# Reading a minibinder interface on a bacterial YCII-related protein

The target is a bacterial YCII-related domain-containing protein: MSVYLYRLIPPRPDFPAGMTPAEGAAMQSHFAYWTGQMNRGSVIVYGPVPDPKGTWGIAVLTVGDEAQARTICAGDPAVTANAGFSFELIAMPHAIVRGDTANAS

The starting design is a helical minibinder of 82 residues: SDDDDFEEFARLIREIVRENDSSEVTNALRFILFIFGFGGDEFLERLLGMSDDELVRLFRSMGLNSEVIRYLIEIIRRLRRQ

The site on the target is largely nonpolar. It combines a loop running from D14 to T20, a helix bearing P21, G24, M27, Q28, H30 and F31, and strand residues Y46, G47, P48, W56 and G57, with T55 in an adjoining loop. The starting binder meets it mainly through helix 2, using R30, F31, F34, I35 and F38, with help from F43 in helix 3 and M62 in helix 4. Both chains have an F31, so watch which is meant.

Nothing here has been measured: all structures and effects on binding are a model's predictions. Each trial makes one replacement in the template, the best design so far.

## Trial 1: G63D

Here G63D is examined, at a binder loop glycine that only grazes target Q28. Predicted binding is diminished by it. The aspartate gets no better hold on Q28, and binder I35 loses contact with target M19. The loop may need glycine's backbone freedom.

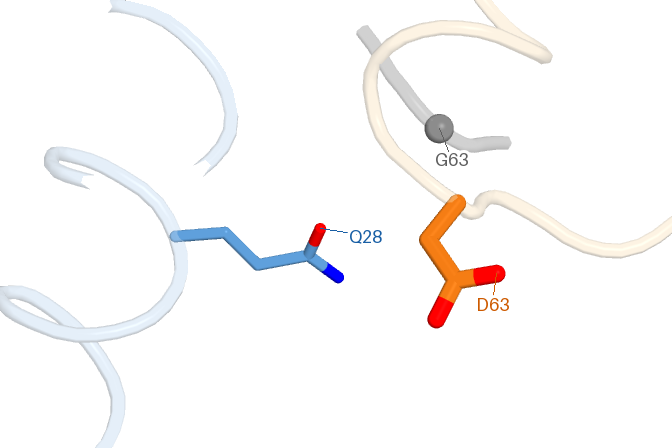
G63D beside target Q28, with the old side chain in gray, the new one in orange and target residues in blue. In every panel, a dashed line is a polar contact in that particular model; the text goes by what most predictions agree on, which may be fewer bonds.

## Trial 2: M62T

Binder M62, in helix 4, rests against target M19, and its backbone hydrogen-bonds to target Q28. With M62T, predicted binding goes down sharply, and the model cannot place the binder reliably. Short, branched threonine probably lacks methionine's reach, and it is also less comfortable in a helix.

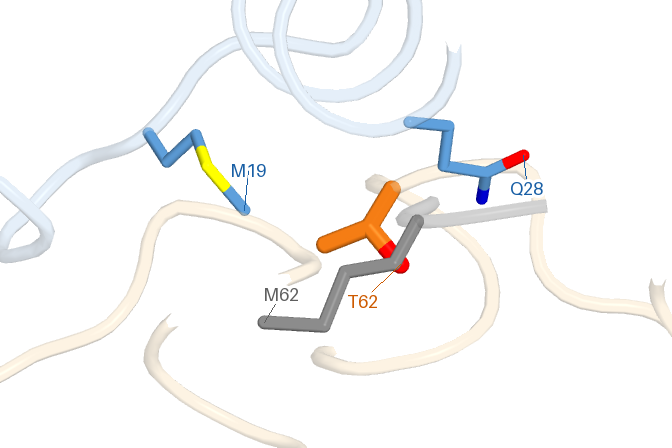
M62T laid onto the template's pose, with target M19 and Q28.

## Trial 3: F38I

Binder F38, in helix 2, nestles among target P10, F15, P16, M27, P48, T55, W56 and G57. In the F38I variant, modelled recognition of the target is much poorer. Isoleucine keeps target F15, P16, P48 and T55 and adds a backbone hydrogen bond to T55, but misses the rest. Binder I35 and M62 lose contacts too. The pocket seems to need a broad, flat ring to fill it.

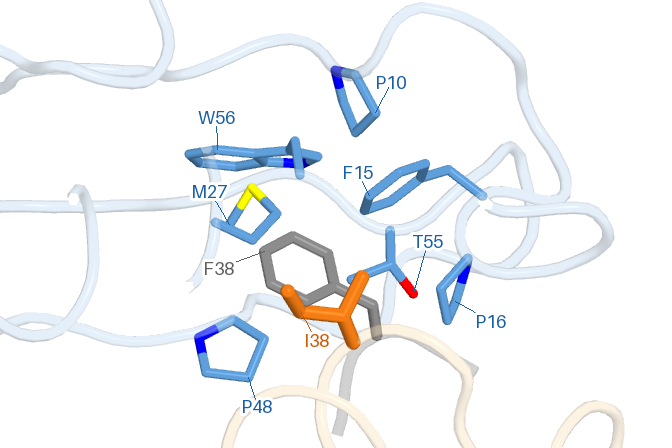
F38I among target P10, F15, P16, M27, P48, T55 and W56.

## Trial 4: R46E

Binder R46, in helix 3, just brushes target A17. The predicted interaction between the target and the R46E variant benefits, and this becomes the template.

Glutamate hydrogen-bonds to the backbone of target G18. Binder F43, S61 and M62 gain contacts with target M19, P21 and G24 respectively, although binder I35 leaves target F15 and the bond to target Q28 is lost. A carboxylate can accept a hydrogen bond from a backbone NH, which arginine's side chain cannot, and this may settle the binder against the loop.

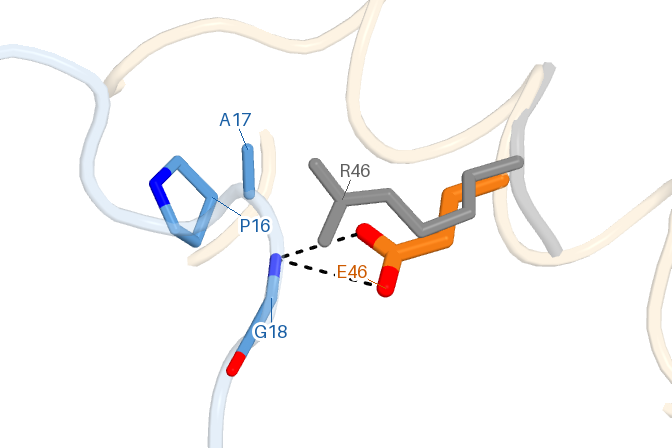
R46E with target P16, A17 and G18, the old binder laid onto the new pose.

## Trial 5: F43N

Here F43N is examined, at a helix 3 ring lying against target P16 and M19. Computed binding is greatly diminished, and no dependable pose emerges. A small polar amide is probably poor cover for these nonpolar side chains.

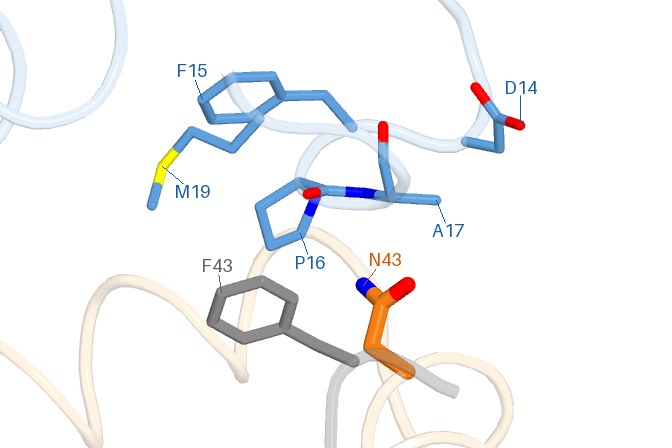
F43N with target D14, F15, P16, A17 and M19.

## Trial 6: F31W

Binder F31, in helix 2, touches target M27, Q28 and F31. With F31W, expected binding goes down steeply. Tryptophan keeps those partners and adds a hydrogen bond to the backbone of target M27. Elsewhere, binder F38 alters its contacts, while binder F43 and M62 lose target M19 and G24 respectively. The larger ring may displace the rest of the interface, at a cost the new bond does not repay.

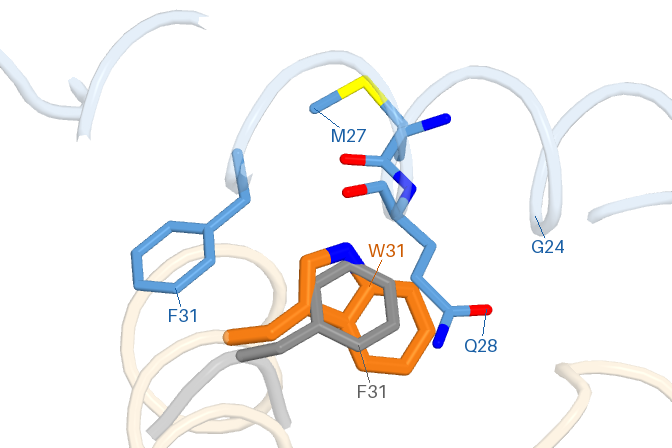
Binder F31W against target G24, M27, Q28 and F31.

## Trial 7: S61H

Binder S61, in helix 4, sits against target P21. In the S61H variant, predicted recognition is much poorer. Histidine still touches P21, but binder E46 loses its bond to target G18, and binder F43 loses target M19. Binder F38 trades target P16 for P10 and a backbone bond to T55. Extra bulk here may lever the binder away from the loop.

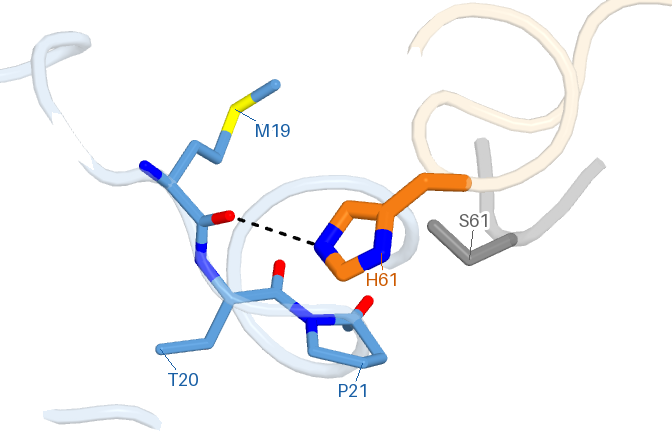
S61H near target M19, T20 and P21.

## Trial 8: F34Y

Binder F34, in helix 2, spans the target's helix and strand, touching M27, H30, F31, Y46, G47 and P48. The modelled interaction with the F34Y variant benefits, and the replacement joins R46E in the template.

Tyrosine retains all those contacts and hydrogen-bonds to target H30, though binder F38 loses target P16. The likely advantage is that the ring stays the same while the added hydroxyl finds a polar partner.

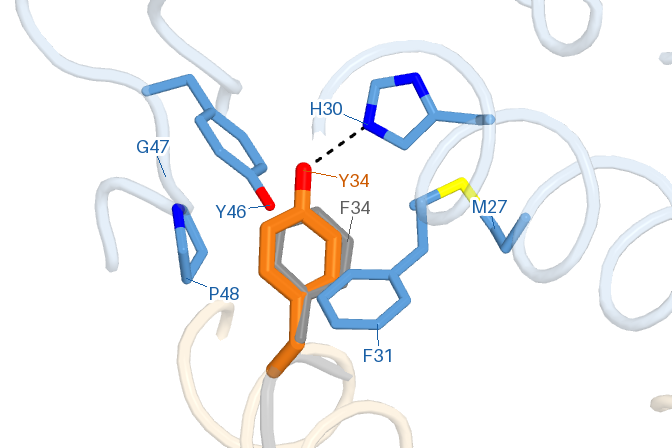
F34Y among target M27, H30, F31, Y46, G47 and P48.

## Trial 9: S61H with Y34 present

Here S61H is examined in the updated template, where serine still touches target P21. Predicted binding is diminished. Histidine keeps that contact, and binder F38 again gains target P10 and a backbone bond to T55. This time binder E46 keeps its bond, so breaking it cannot be the whole explanation for histidine's cost. The contacts leave the cause unclear.

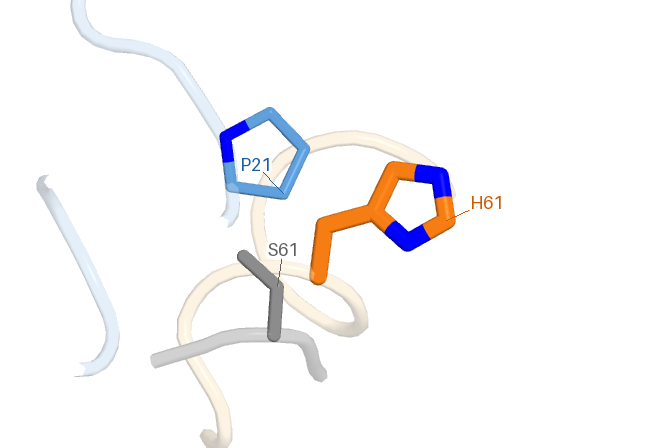
S61H beside target P21.

## Trial 10: L58Y

Binder L58, in helix 4, scarcely reaches target M19. With L58Y, predicted binding goes up, and the template now carries R46E+F34Y+L58Y.

Tyrosine hydrogen-bonds to the backbone of target M19 and leans on target P21. Binder R30 and F38 regain target F31 and P16 respectively, and binder M62 recovers its backbone bond to target Q28. The longer side chain appears to bridge a gap that leucine leaves open.

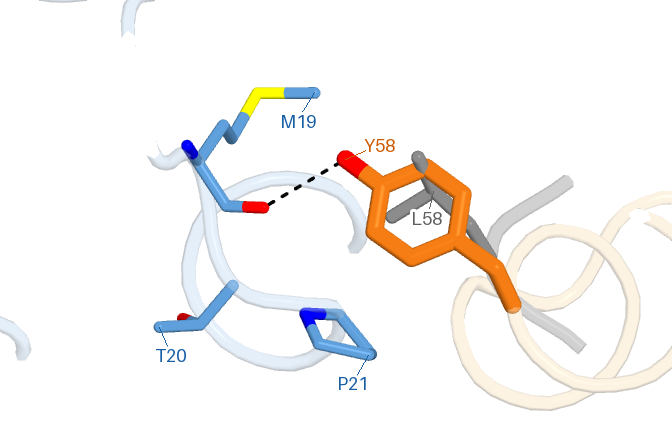
L58Y with target M19, T20 and P21.

## Trial 11: N27E

Binder N27, in helix 2, makes only glancing contact with target F31. In the N27E variant, computed recognition is essentially intact, and the template keeps asparagine. Glutamate is just as marginal a contact, suggesting that this position lies outside the working interface.

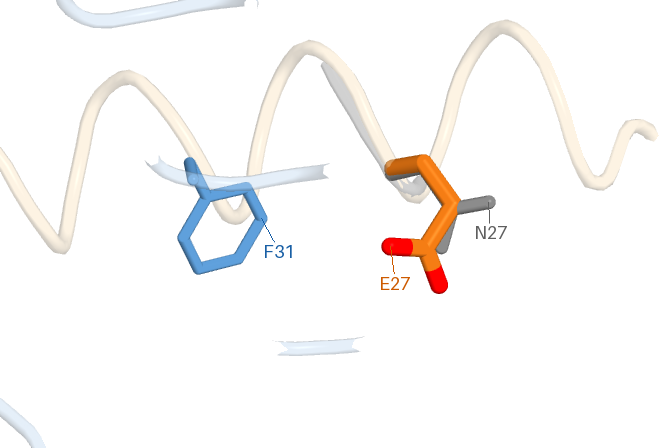
N27E near target F31.

## Trial 12: F43Y

Binder F43 covers target P16 and M19. The predicted interaction with the F43Y variant is about the same, so the template is unchanged. Tyrosine covers the same residues and adds no hydrogen bond to the target. Read alongside F43N, this suggests that the ring does the work.

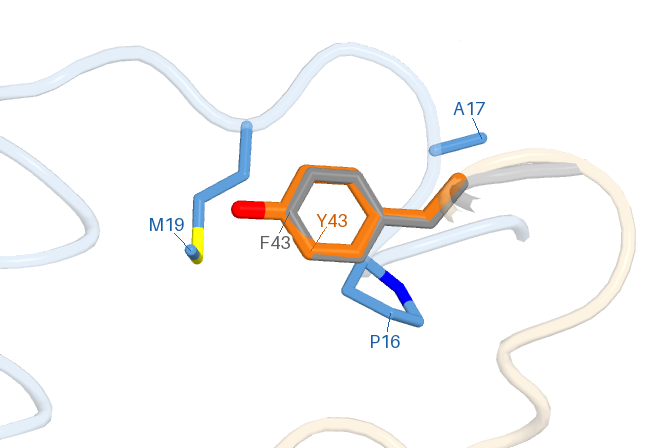
F43Y with target P16, A17 and M19.

## Trial 13: F38K

Here F38K is examined, at the ring now enclosed by target F15, P16, M27, P48, T55, W56 and G57. Expected binding is severely diminished, and the model finds no convincing placement. Lysine would remove the ring and put a charge in a mostly nonpolar pocket, both probably costly.

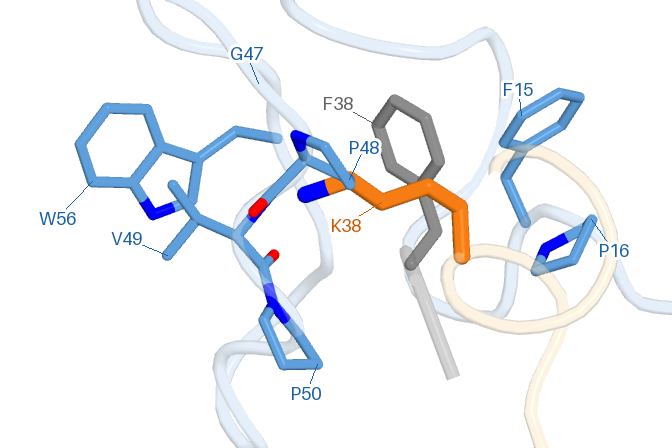
F38K laid onto the template's pose, with target F15, P16, G47, P48, V49, P50 and W56.

## Trial 14: E42V

Binder E42, in helix 3, touches target A17 and lies close to target D14, another negative charge. With E42V, predicted binding goes down. Valine keeps the A17 contact and removes the like-charge pairing, yet binder M62 loses target M19 and its bond to Q28. Valine's weaker helix preference may unsettle the binder; relieving an apparent repulsion does not guarantee a gain.

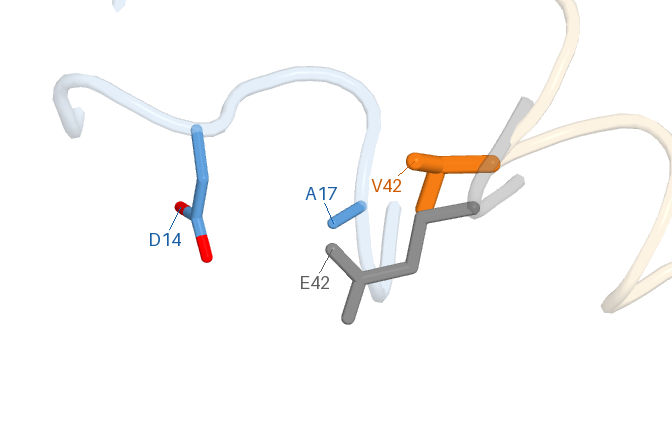
E42V beside target D14 and A17.

## Trial 15: Y34M

Binder Y34 hydrogen-bonds to target H30 and also contacts target F31, Y46, G47 and P48. In the Y34M variant, modelled recognition is far poorer, and the binder's position becomes uncertain. Methionine has neither ring nor hydroxyl, so being hydrophobic is apparently not enough here.

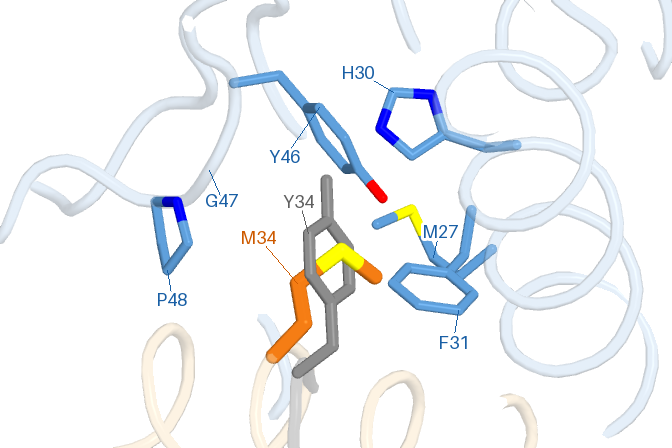
Y34M with target M27, H30, F31, Y46, G47 and P48.

## Trial 16: E46K

Binder E46 rests on target A17 and bonds to the backbone of target G18. The predicted interaction with the E46K variant suffers badly. Lysine loses the bond and hardly meets A17, while binder E42 and F43 lose target A17 and M19 respectively. Like the original arginine, its side chain cannot accept a hydrogen bond, which supports the idea that this position needs an acceptor.

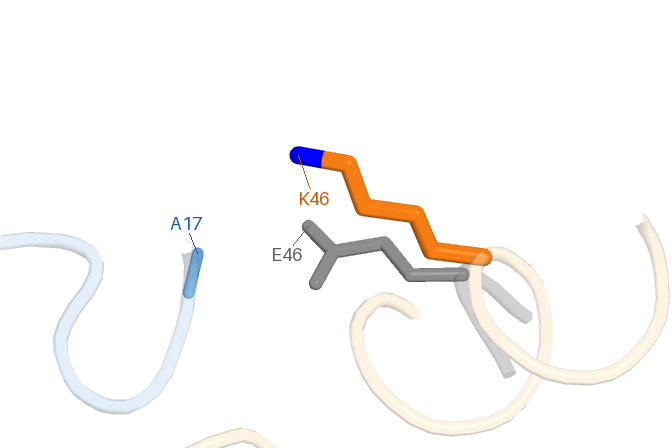
E46K with target A17, the old binder laid onto the new pose.

## Trial 17: Y34R

Here Y34R is examined, at the tyrosine that links target H30 to the strand from Y46 to P48. Computed binding is greatly diminished. Arginine touches only target F31, and binder R30 and E42 lose contacts as well. A flexible, charged side chain seems unable to stand in for the ring against the strand.

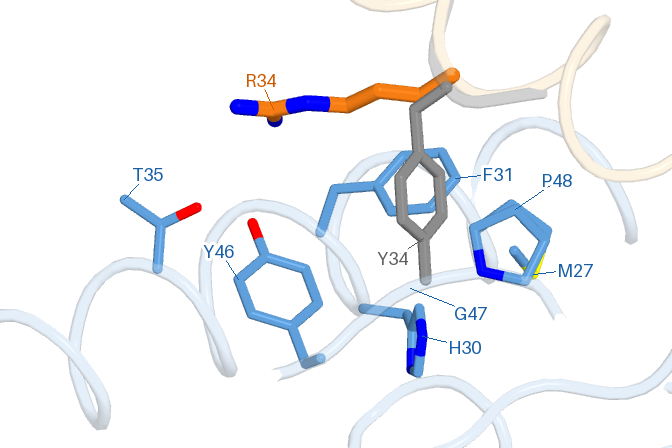
Y34R with target M27, H30, F31, T35, Y46, G47 and P48.

## Trial 18: F38L

Binder F38 fills the pocket formed by target F15, P16, M27, P48, T55, W56 and G57. With F38L, predicted binding goes down sharply. Leucine, like isoleucine, misses target M27, W56 and G57. Binder Y34 also swaps target Y46 for M27, and the bond to target Q28 is lost. Both aliphatic replacements point to a need for phenylalanine's size and shape.

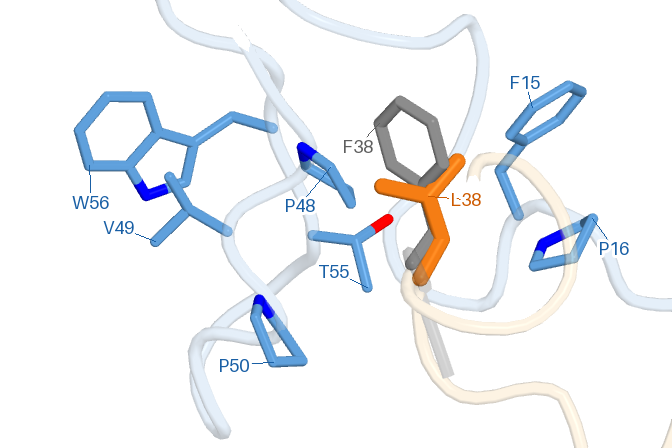
F38L among target F15, P16, P48, V49, P50, T55 and W56.

## The final design: F34Y+R46E+L58Y

The best design is the template from trial 10, which has a confidently modelled interface and is predicted to bind far better than the start: SDDDDFEEFARLIREIVRENDSSEVTNALRFILYIFGFGGDEFLEELLGMSDDELVRYFRSMGLNSEVIRYLIEIIRRLRRQ

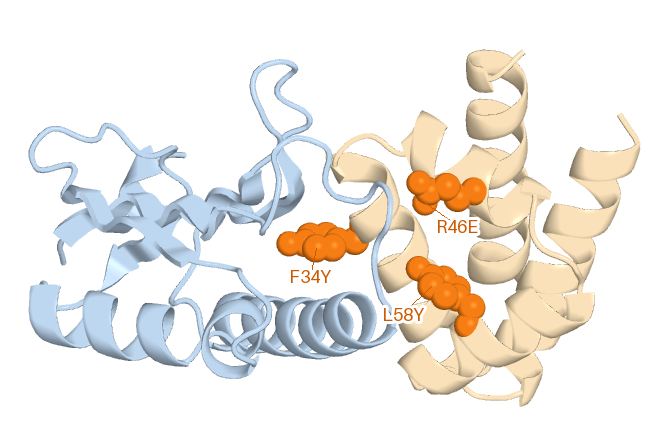
The final complex, with the target in pale blue, the binder in pale orange and the side chains from F34Y+R46E+L58Y as orange spheres.

## What this target wants from a binder

The predictions favor an aromatic core on the binder. Phenylalanine at 38 fills the pocket around target P48 and W56, tyrosine at 34 pairs with target H30, and either ring at 43 covers target P16 and M19. Around that core, they favor side chains that bond to the backbone of the target's loop: glutamate at 46 for G18 and tyrosine at 58 for M19. Binder R30 and I35 also make contacts, but no trial tests them.

The predictions disfavor aliphatic or charged side chains at binder positions 34 and 38, asparagine at 43, a positive charge at 46, and the extra bulk of tryptophan at 31 or histidine at 61. Binder E42, M62 and G63 each outperform the one alternative tried, whereas position 27 tolerates glutamate. Overall, the favored replacements preserve the aromatic core and add a hydrogen bond to a target group already close by.